# Shaping a nanobody against the Mth938 domain-containing protein

Target, the Mth938 domain-containing protein: MMASEQSPKIASVAWGHMEIAGLEPGKDFKLYPGGGRPWDWGETGMRHNPGIRVADVEELLQKGATTIVLSQGMDLKLQIDPATISYLEGKGITVHVAETRKAVDIYNLLAGTTAVGGLFHSTC

Starting nanobody, numbered sequentially rather than by an antibody scheme: QLQLVESGGGLVQAGGSMRLSCAASGSLIDYIVGWHRQAPGKQRELVAAILDDVTKYDDSVKGRFTISRDNTKNTVYLQMNSLKVEDTAVYYCARSESGPVDFGYWGQGTQVTVSS

Folding the sequences together gives this model.
Amino acid sequence: MMASEQSPKIASVAWGHMEIAGLEPGKDFKLYPGGGRPWDWGETGMRHNPGIRVADVEELLQKGATTIVLSQGMDLKLQIDPATISYLEGKGITVHVAETRKAVDIYNLLAGTTAVGGLFHSTC
Amino acid sequence: QLQLVESGGGLVQAGGSMRLSCAASGSLIDYIVGWHRQAPGKQRELVAAILDDVTKYDDSVKGRFTISRDNTKNTVYLQMNSLKVEDTAVYYCARSESGPVDFGYWGQGTQVTVSS
Repeated sequence: MMASEQSPKIASVAWGHMEIAGLEPGKDFKLYPGGGRPWDWGETGMRHNPGIRVADVEELLQKGATTIVLSQGMDLKLQIDPATISYLEGKGITVHVAETRKAVDIYNLLAGTTAVGGLFHSTC
Repeated sequence: QLQLVESGGGLVQAGGSMRLSCAASGSLIDYIVGWHRQAPGKQRELVAAILDDVTKYDDSVKGRFTISRDNTKNTVYLQMNSLKVEDTAVYYCARSESGPVDFGYWGQGTQVTVSS
């Protein structure tokens, strides 16, 4: 059963700490229609540079996201590989990139009415 | 600190149009700005919100109301078309503070009255 398809709202964000409805608090998250989970950078070998790559966003697509929000960290240290943007846009995905606090606000405006997913990093 | 001043309200016939303005004493960039309304005897409710080019609307106004902004004037607008008597309310402009979905700054409101 698709669990309502609604993306969970982010209840709070601070340096190194995020609270998402229905999830345990943590530092980094993947969120998508129907849920979310902790974002473990080790799964794809993710680093601040070259940053978010195609492998990092595939699960969001598999969960049905049609809009994706990518956070850059609170000090803007998290890069996004340009190939990732091209890949998502080539699949017709709307992409928003922003500093983490702004990214949270964009995501929350879209949650509930749009199939939005996102990658959130609440430190540098 | 930040001051928000609504204008443009008044009396309008059902089916008519009206544009509200919210002028800010400081920058609205990177913050959610929302229009809220409170009808007599009802709770205040969010009508529309905007951040950058992302917008959100209450279902009761979708297709009739449009929120927009002019960052060079620190001003947010609400264009209201096809007005109904049910839209009668005091309309408030609000800006987010820090953190998710928390409106910390509010205007004094402008009355919109829709007559049949």

All structures and outcomes here are computed predictions, and real binding may differ.

## CDR1 and CDR2 along the target helix

The first mutant, Asp30Thr + Leu51Tyr + Gly99Glu, was expected to be a weaker binder than the starting design, which remained the reference. The binder's Asp30 had formed a salt bridge with target Lys102, and its Leu51 had rested against Lys102, Asp105, Ile106 and Leu109 of a target helix. The mutant could not be placed reliably, so a lost charge pair, an oversized tyrosine and a new acid near target Asp105 were only possible causes.

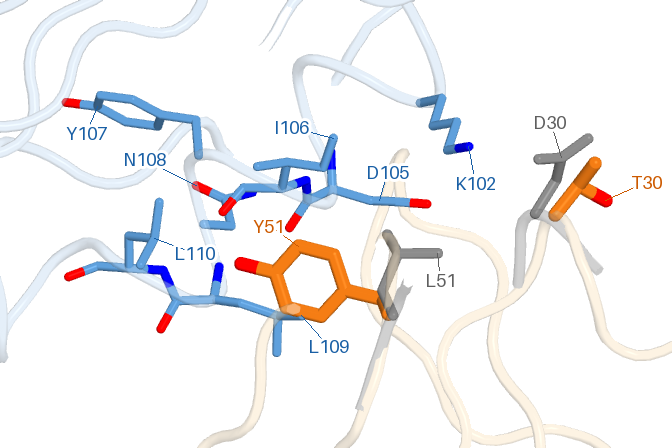
Leu51Tyr and Asp30Thr laid onto the earlier pose near target Lys102, Asp105, Ile106 and Leu109, with old side chains gray, new ones orange and target residues blue. These views use one predicted model apiece and draw its polar contacts as dashes; the description keeps to bonds found in a majority of the models.

With Leu51Ile + Val54Ile, predicted affinity rose, and this mutant became the reference. Binder Ile51 kept target Lys102 and Ile106 but released Asp105 and Leu109, and binder Ile32 also lost that leucine. Ile54, a carbon larger than valine, held on to target Leu109 and Leu110 while reaching His96 and Ile106. Fuller coverage of this largely hydrophobic patch may explain the gain, though neither change was tested alone.

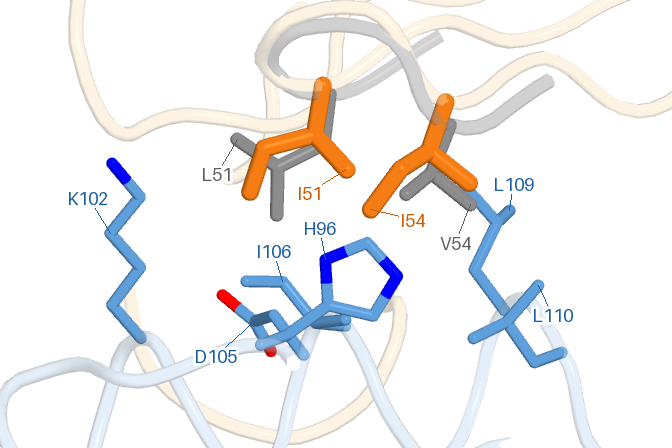
Val54Ile and Leu51Ile beside target His96, Lys102, Ile106, Leu109 and Leu110.

Asp30Asn + Pro100Arg was inferior by the score. Binder Asn30 still lay against target Lys102, but offered a neutral hydrogen bond in place of the salt bridge. In CDR3, arginine gave up proline's contact with target Ser12 and only grazed Asp105. Either loss could have mattered.

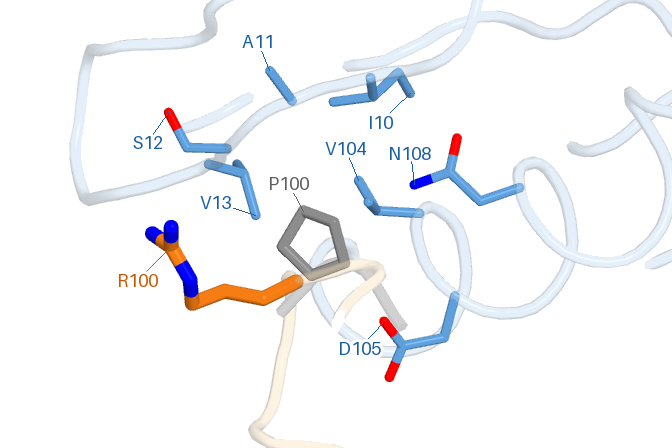
Pro100Arg with target Ala11, Ser12, Val104 and Asp105.

Predicted affinity was also lower than the reference's for Asp30Asn + Gly99Ser + Pro100Arg. The salt bridge to target Lys102 again became a hydrogen bond. On the binder, Ser99 merely brushed target Val13, and Arg100 found no lasting partner. A new contact between binder Val101 and target Ala11 apparently did not compensate.

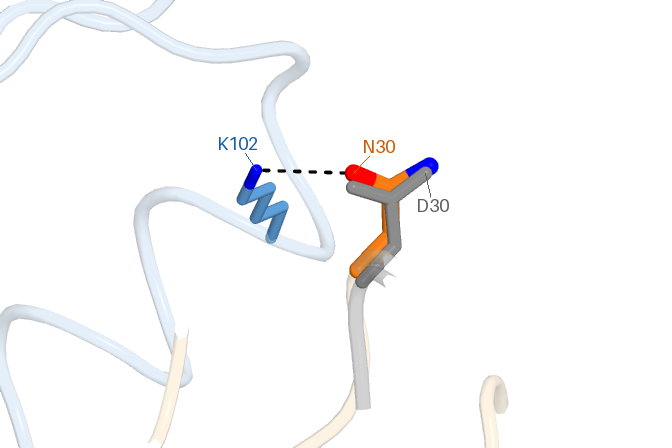
Asp30Asn beside target Lys102.

Ile54Leu + Pro100Leu left predicted affinity about the same, and the reference stood. Binder Leu54 touched the same target residues as isoleucine, suggesting that either shape suited the patch. Leu100 lost proline's contact with target Ser12, while the pose shifted and the backbone of binder Gly99 gained a hydrogen bond to target Asp105.

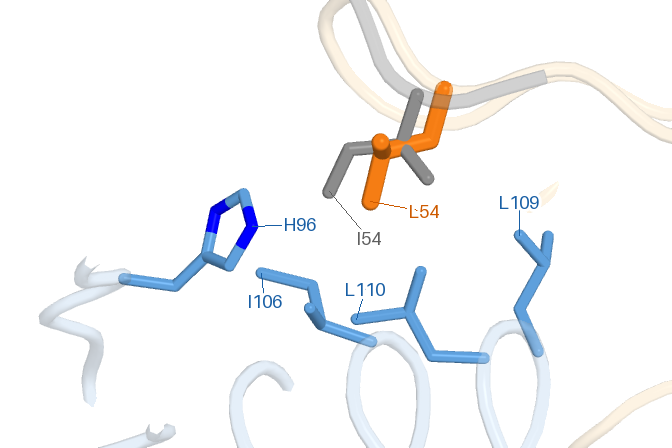
Ile54Leu among target His96, Ile106, Leu109 and Leu110.

By the model, Asp30Glu + Gly99Arg + Val101Gly was far less likely to bind. The contacts did not explain this: binder Glu30 preserved the salt bridge to target Lys102, positions 99 and 101 stayed marginal, and Pro100 even gained target Val13. Moving glycines changes which backbone shapes a loop can adopt, so CDR3 may have been disturbed.

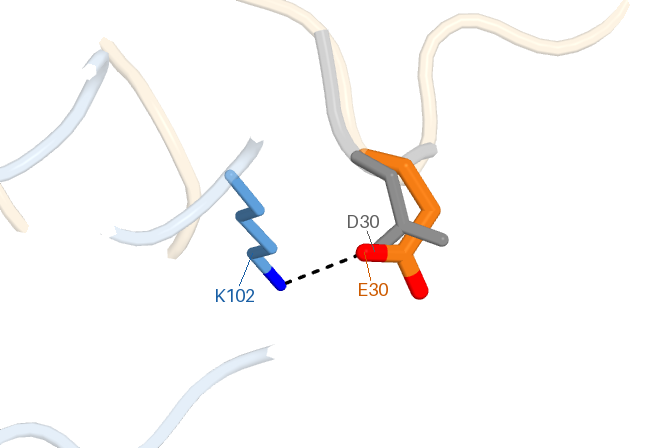
Asp30Glu beside target Lys102.

For Ala49Ile + Ile54Val, predicted affinity fell steeply, and no dependable pose emerged. Binder Ala49 had only just reached target Leu109, perhaps leaving too little room for a branched side chain. Valine shortened position 54, but the starting design had bound in the model with that residue, which cast suspicion on Ile49 or the combination.

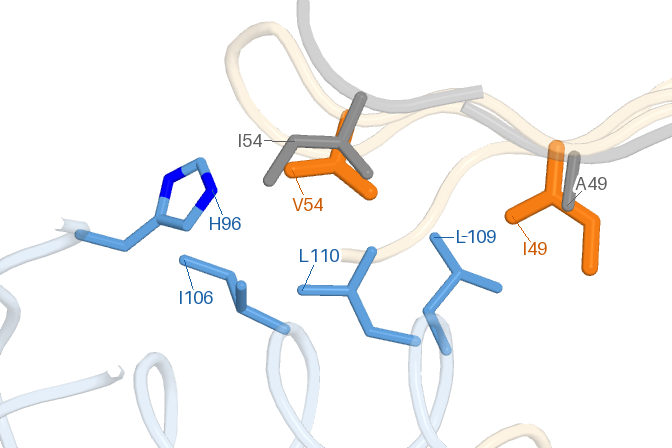
Ile54Val and Ala49Ile with target His96, Ile106, Leu109 and Leu110.

## The helix's hydrophobic and charged patches

Lys56Ile + Ser98Arg was expected to be a stronger binder and was carried forward as the reference. Binder Lys56 had touched target Leu109 while sitting near the like charge of target Lys9; isoleucine kept the contact without that charge. Binder Ser98 had lacked a steady partner, whereas arginine lay against target Arg101 and formed a salt bridge with Asp105. Binder Ile32 and Val101 also picked up target Leu109 and Asn108, respectively. Less repulsion and a new charge pair may both have helped.

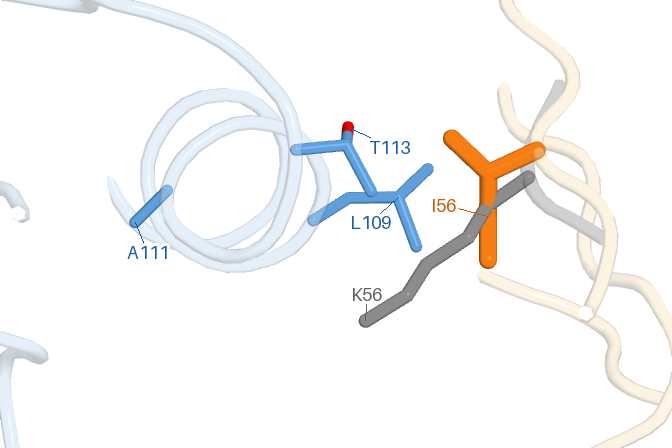
Lys56Ile near target Leu109, Ala111 and Thr113.

Ile54Tyr + Arg98Asp proved far inferior by the score, with no trustworthy placement on the target. In the reference, binder Ile54 now rested on target His96 and Ile106, where an aromatic ring might have been too bulky. Aspartate at 98 reversed the charge that had paired with target Asp105, plausibly turning attraction into repulsion.

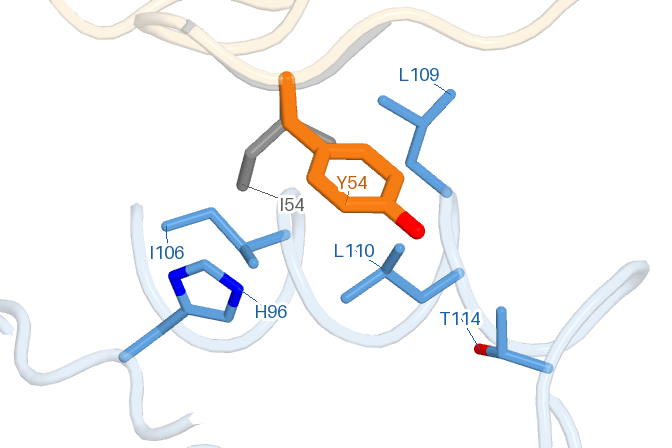
Ile54Tyr laid onto the earlier pose, with target His96, Ile106, Leu109 and Leu110.

Predicted affinity was much lower for Asp52Phe + Ile54Asn. Binder Phe52 touched target Lys102 and Asp105 but could not reproduce aspartate's salt bridge to the lysine. Binder Asn54 hydrogen-bonded to target His96 and still met Ile106. The nanobody shifted, making new contacts through its Leu46, Ile51 and Ile56, but its Asp30 lost target Lys102 and its Ile32 lost target Asp105. The added packing seemed a poor trade for both salt bridges to the lysine.

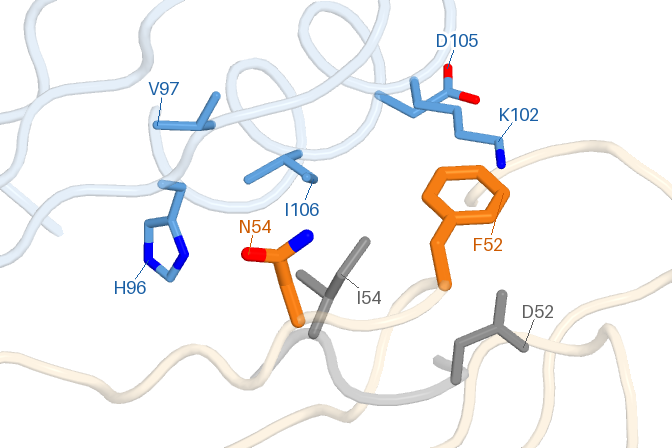
Ile54Asn and Asp52Phe, with the old binder laid onto the new pose, near target His96, Lys102, Asp105 and Ile106.

Asp30Gln + Arg98His was expected to be a far weaker binder, and its pose was uncertain. The replaced residues had formed salt bridges with target Lys102 and Asp105, respectively. Glutamine is uncharged and histidine mostly so at neutral pH, so both pairings were probably lost.

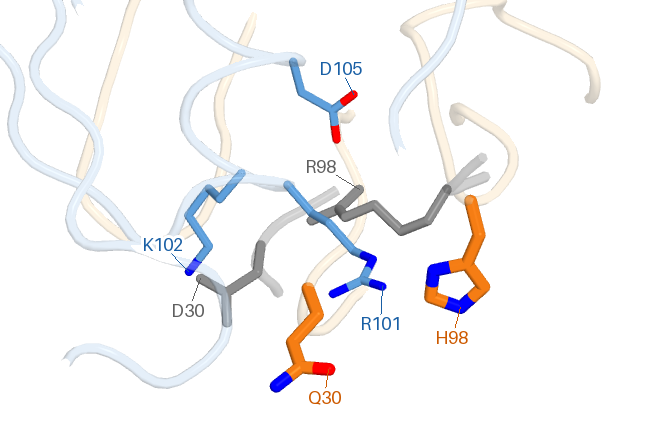
Arg98His and Asp30Gln with target Arg101, Lys102 and Asp105.

With Ile51Leu + Arg98Lys, predicted affinity fell sharply. Binder Lys98 kept the positive charge yet made no stable contact, suggesting that arginine's reach and broad guanidinium group mattered. However, binder Leu51 also exchanged target Lys102 for Asp105, and binder Asp30 lost its packing against that lysine, so the blame could not be assigned to one change.

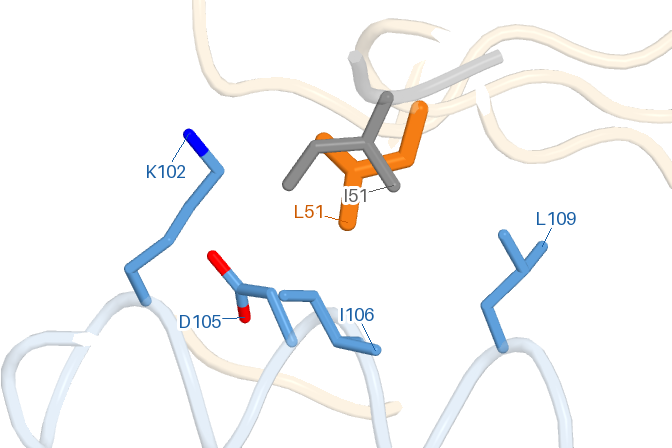
Ile51Leu beside target Lys102, Asp105, Ile106 and Leu109.

Ile54Leu + Ile56Val was about level by the score and was not kept. Binder Leu54 retained target His96 and traded Ile106 for Leu109 and Leu110. Binder Val56 still met target Leu109, as Ala49 now did too. The patch appeared to tolerate modest exchanges among aliphatic side chains.

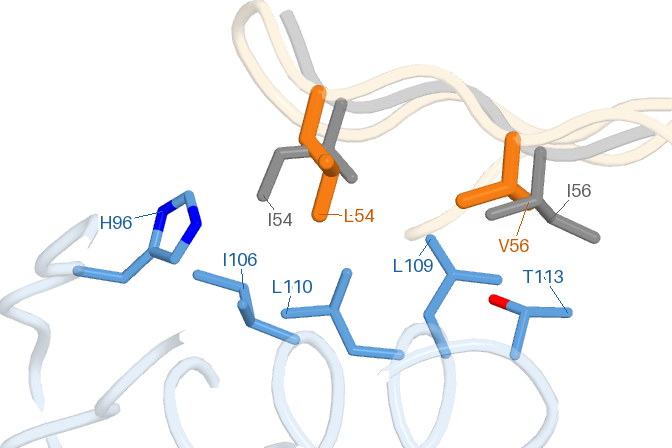
Ile54Leu and Ile56Val with target His96, Ile106, Leu109 and Leu110.

## CDR3 and the rim of the interface

Glu97Asp + Pro100Arg + Asp102Gly was more likely to bind, by the model, and became the reference. The contacts offered no explanation. Binder positions 97 and 102 had no steady partner before or after, and position 100 went from skimming target Ala11 to skimming Asp105. Binder Arg98 even lost its salt bridge, and Val101 its contact with target Asn108. Pro100Arg had earlier appeared in inferior mutants alongside Asp30Asn, showing how hard it is to judge a change apart from its companions.

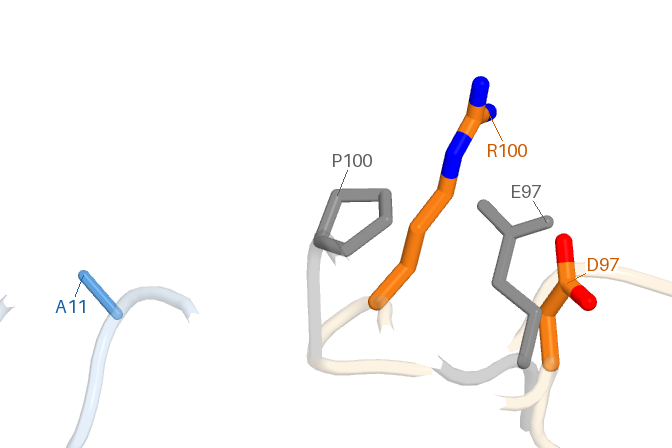
Pro100Arg and Glu97Asp with target Ala11.

Phe103Tyr + Gly104Tyr gave higher predicted affinity and took over as the reference. Neither binder position touched the target consistently, before or after. Nearby, though, binder Arg98 regained its salt bridge with target Asp105 and added contact with Lys102, while binder Val101 settled against target Ser12. The tyrosines may have acted indirectly, by supporting the shape of CDR3.

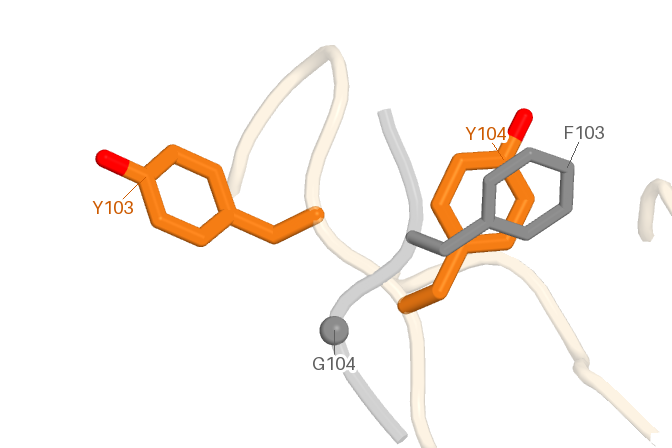
Phe103Tyr and Gly104Tyr, with no target residue close enough to be drawn.

## Around target Asp105, Ile106 and Leu109

Ile32Pro + Ile54Val + Ile56Lys was much less likely to bind, by the model, which found no convincing pose. The binder's Ile32 had covered target Asp105, its Ile54 target His96 and Ile106, and its Ile56 target Leu109. Proline may have distorted CDR1, while the other changes restored a shorter side chain and a possibly repulsive charge.

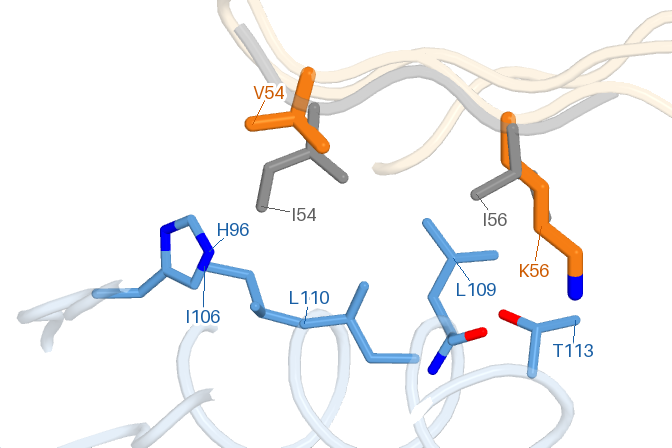
Ile54Val and Ile56Lys laid onto the earlier pose, near target His96, Ile106, Leu109 and Leu110.

## The interface as a whole

The best design was the reference left by Phe103Tyr + Gly104Tyr, with predicted affinity far higher than at the start and a confidently modelled interface. It carried Leu51Ile + Val54Ile + Lys56Ile + Glu97Asp + Ser98Arg + Pro100Arg + Asp102Gly + Phe103Tyr + Gly104Tyr.

Its sequence: QLQLVESGGGLVQAGGSMRLSCAASGSLIDYIVGWHRQAPGKQRELVAAIIDDITIYDDSVKGRFTISRDNTKNTVYLQMNSLKVEDTAVYYCARSDRGRVGYYYWGQGTQVTVSS

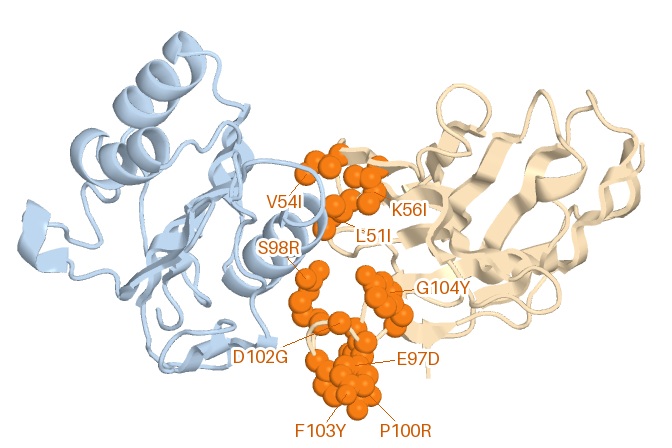
The whole final complex, with the target pale blue, the binder pale orange and side chains that differ from the start as orange spheres.

The predictions favored a binder that matched both the charged and hydrophobic parts of the target helix. The binder's Asp30 and Asp52 paired with target Lys102, and its Arg98 with target Asp105. Isoleucines at binder positions 32, 51, 54 and 56 covered the helix and neighboring target His96, with leucine at 54 and valine at 56 tolerated together. Binder Val101 met target Ala11 and Ser12, and the CDR3 tyrosines seemed to help from outside the interface.

Because changes always came in groups, the cautions are inferences. The predictions favored keeping both aspartates and Arg98, even over similarly charged substitutes, and avoiding bulk at binder position 49, tyrosine at 51 or 54, asparagine at 54, lysine at 56 and proline at 32.